# Reshaping a nanobody against ThiS

The surface this nanobody covered on ThiS, a bacterial thiamine biosynthesis protein, was made of beta strands near the N terminus, the end of a helix and the adjoining loops. Much of it was nonpolar, with alanines scattered among larger hydrophobic side chains, but it also included glutamates and a histidine.

The ThiS sequence: MEAMFVIANGEKVAAQLPATLEEFLVAHGLLPRSVVVEHNGEAVAPSEFAARRVVAGDRLEIVKIVAGG

The starting nanobody (VHH): QVQLQESGGGLVQPGGSLRLSCAASGFTFSDYSMSWVRQAPGEGREWVSYIEADGSVTYYADSVKGRFTIARDNVKNTLYLLMDSLKSDDTAVYYCARQELGSLAQFREEGYDVWGQGTQVTVSS

Predicted structure:
Amino acid sequence: MEAMFVIANGEKVAAQLPATLEEFLVAHGLLPRSVVVEHNGEAVAPSEFAARRVVAGDRLEIVKIVAGG
Amino acid sequence: QVQLQESGGGLVQPGGSLRLSCAASGFTFSDYSMSWVRQAPGEGREWVSYIEADGSVTYYADSVKGRFTIARDNVKNTLYLLMDSLKSDDTAVYYCARQELGSLAQFREEGYDVWGQGTQVTVSS
Repeated sequence: MEAMFVIANGEKVAAQLPATLEEFLVAHGLLPRSVVVEHNGEAVAPSEFAARRVVAGDRLEIVKIVAGG
Repeated sequence: QVQLQESGGGLVQPGGSLRLSCAASGFTFSDYSMSWVRQAPGEGREWVSYIEADGSVTYYADSVKGRFTIARDNVKNTLYLLMDSLKSDDTAVYYCARQELGSLAQFREEGYDVWGQGTQVTVSS
């Protein structure tokens, strides 16, 4: 399968696309409950991650939540 | 002890083939995406190929596309690089590398937290 890419935190990232945001995060070892995500400039609520579609060429900004502990 | 150990390098003539292996131990291999990276004498590291943890997505540098094949066996905890149509420009030390969980840097060394010792591939007449 030919690789498709998104730009995540400024990095070109090969991924299986299209995917839900939740699928993308898990595939790259990111815990959905531990991150804040903007998708193409729009903040995405965690409750939306499982339904939010990500396609090739999309831009993601992903910030890990630094929890106490 | 988390380890990656490469093998299968050697001396080969142009047009020849080699299969590199990378044995993983001390961690759950199937949880991690992996890459092959090479370094020619006097040069920086050049990323070669990438494979997702479950093998569903692979990617190749343009310089090796169509000639090299990355594969993994998650039962044997082994990563492979099948190299065909070898050229003198392929001469390098080849490293396997484990991508750090949560890293998005697939093509930079900072995205990788475990490296093997390297195996030498020499393509010369």

Residues are numbered sequentially along each chain, without an antibody numbering scheme. All structures and binding effects here were computed, so experiments might tell a different story.

In the starting complex, the binder's CDR2 placed Val57 against the target's Ala15 and Gln16, and Tyr59 against the target's Ala3 and Phe5. CDR3 supplied the other main contacts. Each mutant was made from the baseline, meaning the best design up to that point, beginning with the starting nanobody.

1. Versus the baseline, the mutant combining Gln106 to Pro and Phe107 to Leu in CDR3 was predicted to bind far worse. Gln106 had rested on the target's Val13 and Ala14 and hydrogen bonded to the Ala14 backbone, while Phe107 had leaned on the target's Phe5. Proline cannot donate a hydrogen bond and restricts the loop, and leucine lacks an aromatic ring. The mutant had no reliable modelled position on ThiS, and either replacement could have been responsible.

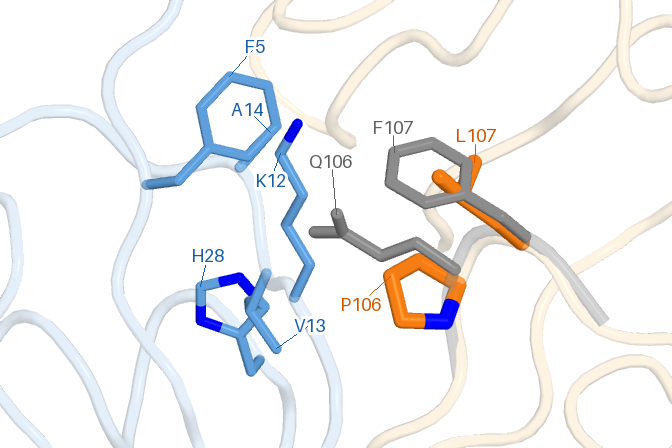
Gln106 to Pro and Phe107 to Leu, overlaid on the baseline pose, with old side chains in gray, new ones in orange and target residues, including Phe5, Val13 and Ala14, in blue. Here and below, any dashes link polar atoms that lie close in one sampled model; the text follows the consensus of the predictions, so the two can differ.

2. Predicted binding to the target fell sharply after the replacement of Leu104 with Tyr. This CDR3 leucine had nestled among Ala8, Val13, Phe24, His28 and Leu30 of ThiS, a mostly hydrophobic patch between strands and helix. Tyrosine's rigid ring and polar hydroxyl may have been hard to accommodate there, although the mutant's placement was too uncertain to show a specific clash.

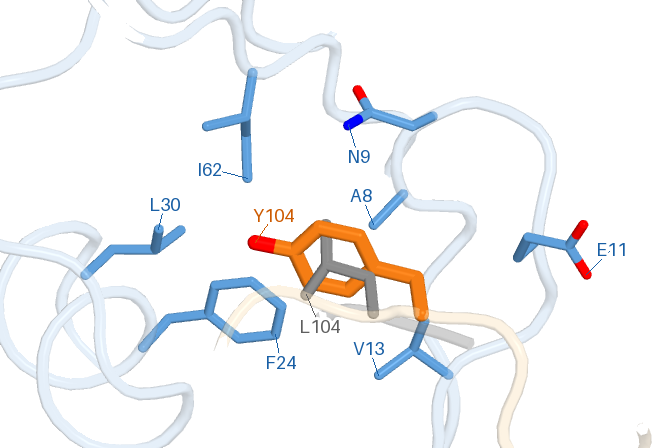
Leu104 to Tyr, with the target's Ala8, Val13, Phe24 and Leu30.

3. When Gln106 to Met and Arg108 to Tyr were introduced into CDR3, binding was predicted to weaken greatly. Methionine is about as long as glutamine but has no side-chain amide to offer the target's Ala14 backbone. Tyrosine lacks the positive charge with which Arg108 had formed a salt bridge to the target's Glu11. No dependable complex emerged, and this pair alone could not separate the two effects.

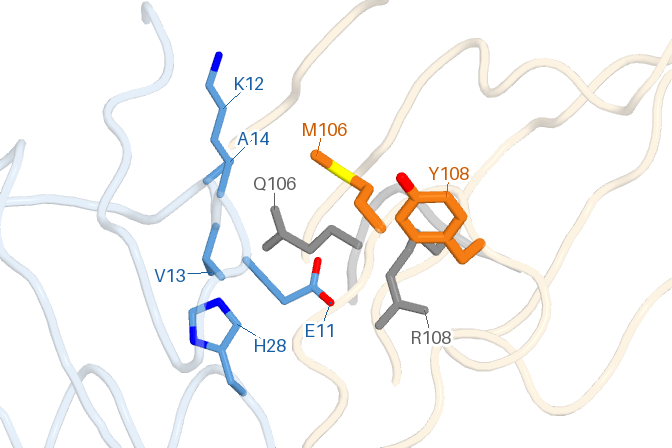
Gln106 to Met and Arg108 to Tyr, overlaid on the baseline pose beside the target's Glu11, Val13 and Ala14.

4. The Leu104 to Arg mutant was predicted to bind the target far worse. Its contacts could not be established, but the leucine's surroundings suggested a reason. Burying a charge beside the target's Val13, Phe24 and Leu30 would mean stripping water from it with little compensation.

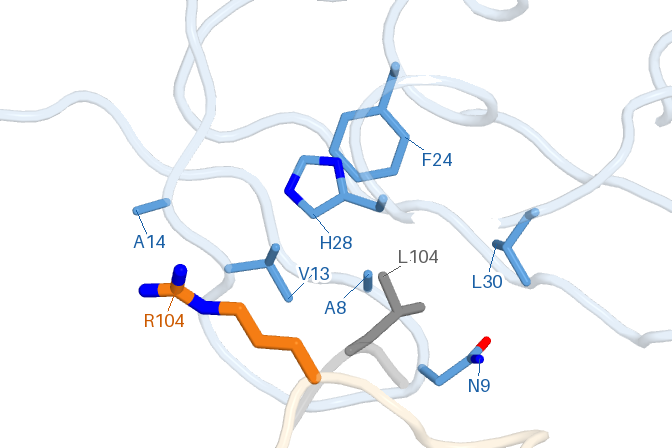
Leu104 to Arg, with the target's Val13, Phe24, His28 and Leu30.

5. The Leu104 to Lys mutant was built from the same baseline, and it was by far the weaker predicted binder. Lysine has a slimmer tip than arginine and a flexible hydrocarbon stem, yet it too left the nanobody without a convincing fit. The patch around the target's Ala8 and Val13 seemed unreceptive to a positive charge in either shape.

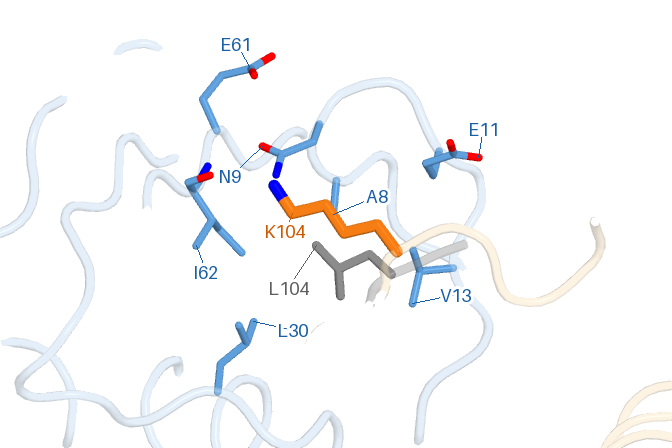
Leu104 to Lys, overlaid on the baseline pose near the target's Ala8, Val13, Leu30 and Ile62.

6. Versus the baseline, Phe107 to Leu on its own gave far worse predicted binding. The contact between Phe107 and the target's Phe5 gave way to an uncertain arrangement of the two proteins. Leucine is hydrophobic too, so the broad, flat face of the ring was probably what mattered. This replacement could thus do severe damage without the proline that accompanied it in mutant 1.

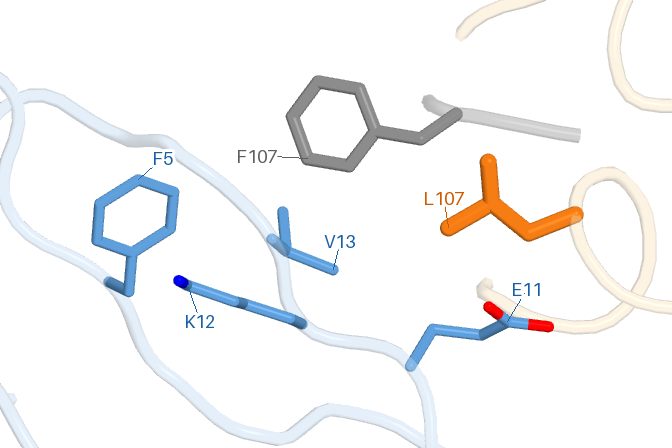
Phe107 to Leu, overlaid on the baseline pose beside the target's Phe5 and Val13.

7. Computed binding dropped steeply after Arg108 to Tyr alone. The replacement removed the charge that had paired with the target's Glu11, and the nanobody could no longer be placed reliably. A tyrosine hydroxyl can hydrogen bond to a carboxylate, but here it was apparently a poor substitute for a salt bridge.

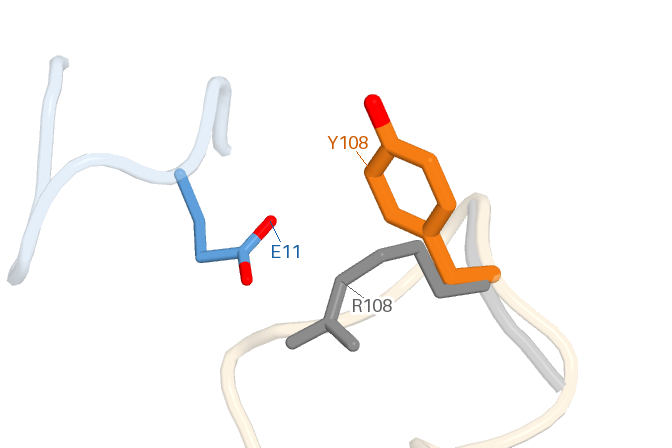
Arg108 to Tyr, overlaid on the baseline pose next to the target's Glu11.

8. With Thr58 to Val in CDR2 and Gly102 to Met in CDR3 introduced together, binding was expected to weaken greatly. Thr58 had only grazed the target's Met1 and Ala3, whereas Gly102 had shared a backbone-to-backbone hydrogen bond with the target's His28. Glycine permits close approaches and unusual backbone angles, which methionine might have prevented. That remained a guess, since the new complex was poorly defined and neither replacement was tested alone.

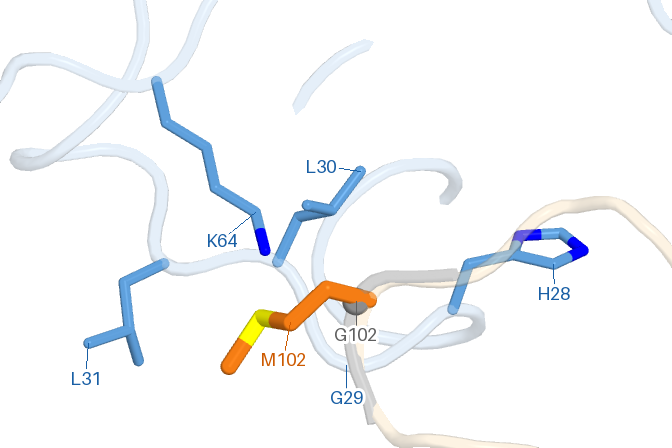
Gly102 to Met, overlaid on the baseline pose near the target's His28, Gly29 and Leu30.

9. The mutant carrying Ser103 to Gly and Leu104 to Tyr was predicted to bind far worse. Ser103, in CDR3, had made only glancing contact with the target's His28. A glycine can loosen a loop around a bulky neighbour, but any such freedom did not rescue the tyrosine from mutant 2, and again no clear binding mode appeared.

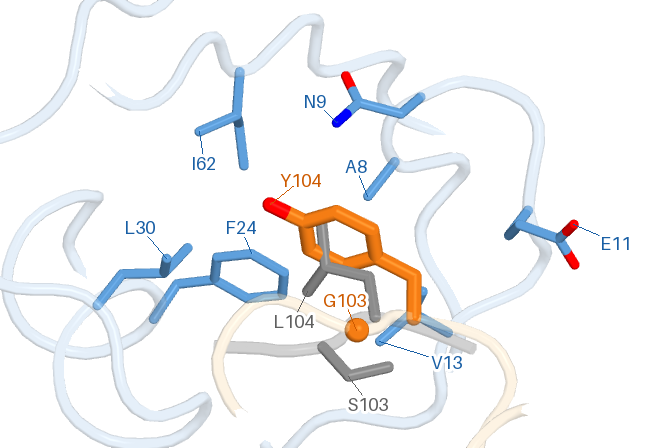
Leu104 to Tyr and Ser103 to Gly, with the target's Ala8, Val13, Phe24 and Leu30.

10. Built from the baseline, the Gln106 to Phe mutant was much the weaker binder in the prediction. Glutamine had combined packing against the target's Val13 and Ala14 with a hydrogen bond to that strand's backbone. A phenyl ring adds bulk and has no equivalent polar group, which may explain why no trustworthy fit was found.

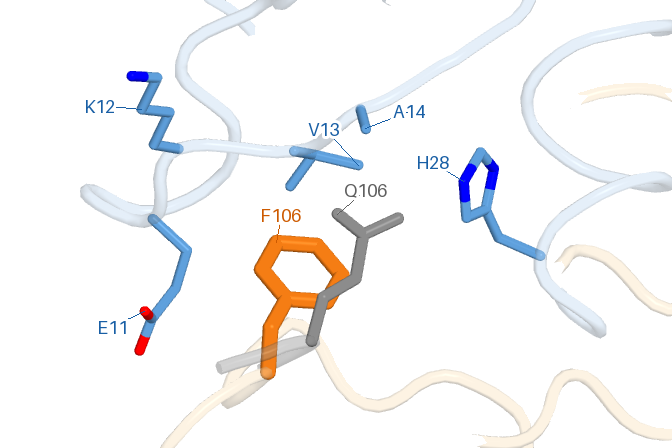
Gln106 to Phe, overlaid on the baseline pose beside the target's Lys12, Val13 and Ala14.

11. Compared with the baseline, Leu101 to Gln together with Gln106 to Phe was predicted to bind far worse. Leu101, also in CDR3, had merely brushed the target's His28 and Gly29, and neither new side chain could be located with confidence. Making this peripheral position polar did not offset the phenylalanine. The starting nanobody was still the baseline.

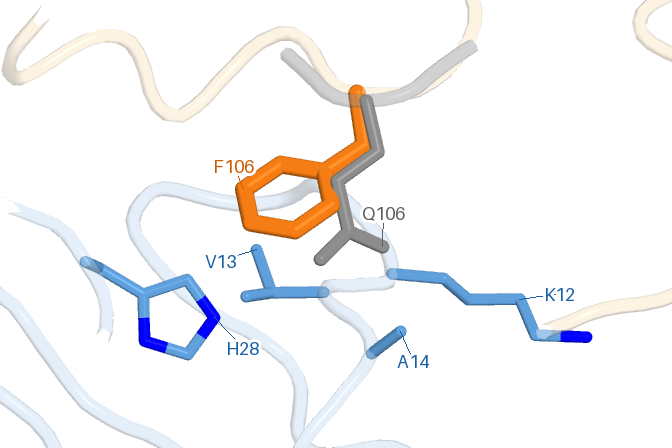
Gln106 to Phe, with the target's Lys12, Val13, Ala14 and His28.

12. Predicted binding improved after Ala105 to Lys in CDR3. The short alanine had scarcely reached the target's Glu11, while the lysine lay against it. Extra reach and a positive charge near an acidic residue plausibly both helped, although the modelled contact was packing rather than a salt bridge. This mutant became the baseline.

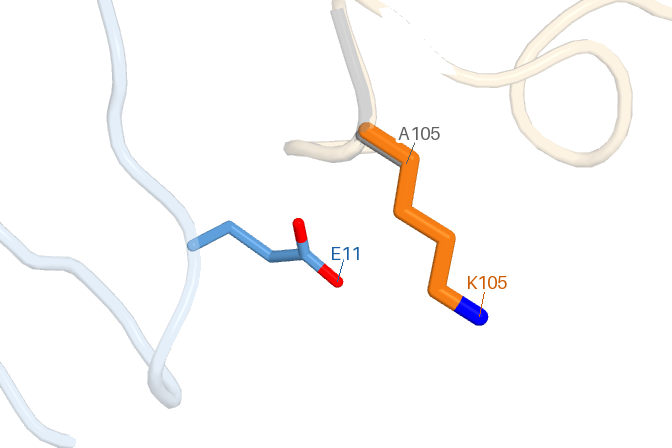
Ala105 to Lys, beside the target's Glu11.

13. When Leu104 to Ile was introduced, binding was predicted to weaken. In the new baseline, Leu104 touched the target's Ala8, Asn9, Val13 and His28, and isoleucine kept all of these but His28. The setback was milder than those with tyrosine, arginine or lysine, suggesting that hydrophobicity suited the site but that branching closer to the backbone fitted it less well. Leucine stayed.

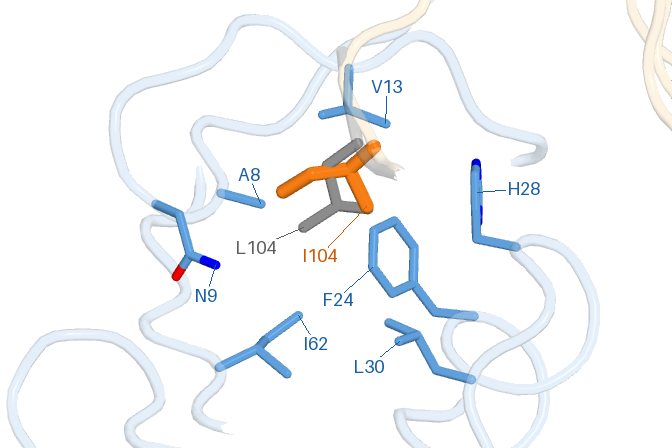
Leu104 to Ile, with the target's Ala8, Asn9, Val13 and His28.

14. The mutant pairing Gln99 to Leu with Arg108 to Lys, both in CDR3, was predicted to bind better. Lys108 preserved the salt bridge to the target's Glu11 and also packed against it, while position 99 had no consistent contact with ThiS before or after. Elsewhere, the binder's Tyr50 gained packing on the target's Ala14, and the binder's Lys65 formed a salt bridge with the target's Glu2. The nanobody may have settled a little differently, but neither replacement could be credited alone. Both were carried forward.

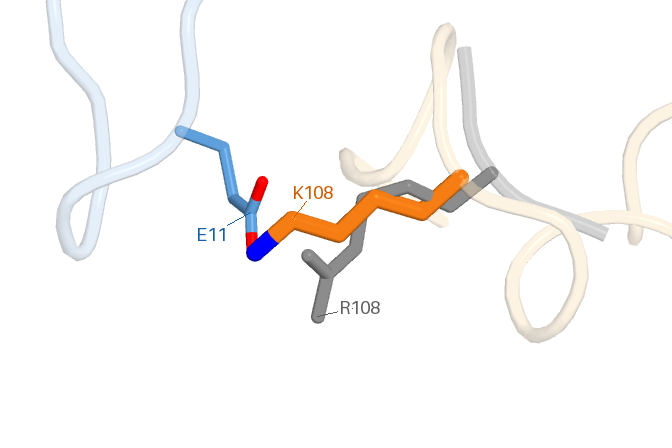
Arg108 to Lys, beside the target's Glu11.

15. The Glu52 to Leu mutant was built from that baseline and was the stronger predicted binder. In CDR2, Glu52 had skimmed the target's Ala14, Ala15 and His28, and leucine made similarly light contact with the target's Ala27 and His28. Meanwhile, the binder's Leu104 lost its packing on His28, so that contact was evidently dispensable. The contacts did not explain the gain, though removing a charge beside a largely nonpolar surface may have helped. Leu52 was kept.

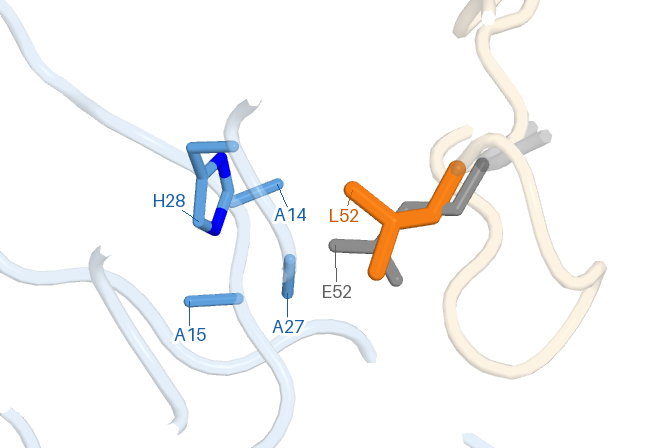
Glu52 to Leu, with the target's Ala14, Ala15, Ala27 and His28.

16. Versus the updated baseline, Gln106 to Asn was predicted to bind far worse. Asparagine keeps the amide but is one methylene shorter, and with it the complex lost its well-defined arrangement. Glutamine's length was probably needed to lie along the target's Val13 and reach the Ala14 backbone. Together with the other replacements here, this suggested that both reach and hydrogen bonding mattered.

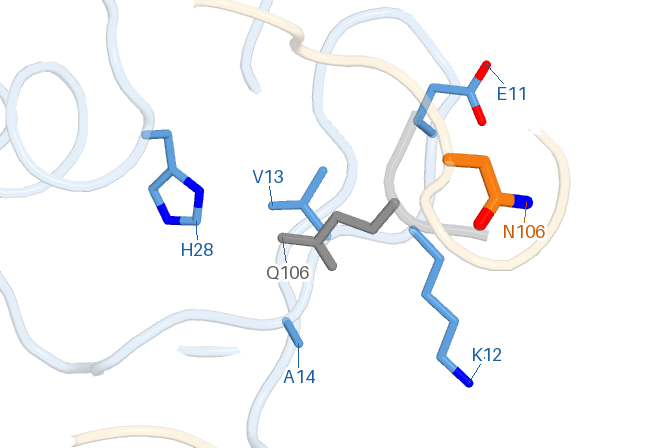
Gln106 to Asn, overlaid on the baseline pose beside the target's Lys12, Val13 and Ala14.

The best design overall was mutant 15, which carried Glu52 to Leu, Gln99 to Leu, Ala105 to Lys and Arg108 to Lys. It was predicted to bind far better than the starting nanobody, with a confidently modelled interface.

Its sequence: QVQLQESGGGLVQPGGSLRLSCAASGFTFSDYSMSWVRQAPGEGREWVSYILADGSVTYYADSVKGRFTIARDNVKNTLYLLMDSLKSDDTAVYYCARLELGSLKQFKEEGYDVWGQGTQVTVSS

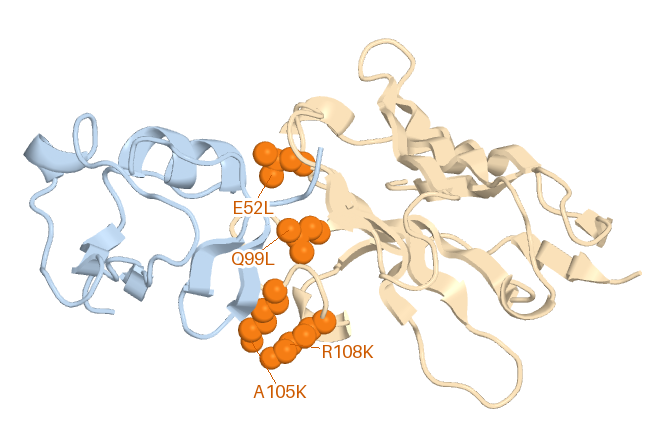
The whole final complex, with ThiS in pale blue, the nanobody in pale orange and the side chains that differ from the start as orange spheres.

On this face of ThiS, the predictions favored an interface carried by binder residues 104 to 108. They preferred leucine at 104 against the target's Ala8 and Val13, glutamine at 106 for packing and a hydrogen bond to the target's Ala14 backbone, and an aromatic ring at 107 against the target's Phe5. Lysines at 105 and 108 suited the target's Glu11, although Lys108 was tested only alongside Leu99. In CDR2, leucine was favored over glutamate at 52. The binder's Tyr50, Val57 and Tyr59, which were never varied, added packing across the target's Ala3, Phe5 and Ala14 to Gln16.

The predictions argued against a positive charge, a bulky ring or beta branching at 104, a shorter or nonpolar side chain at 106, and giving up the ring at 107 or the charge at 108. Less certainly, they also favored leaving Gly102 alone. Even conservative replacements at 104, 106 and 107 lowered predicted binding, while the gains came from replacements around the target's Glu11 and at positions with little direct contact.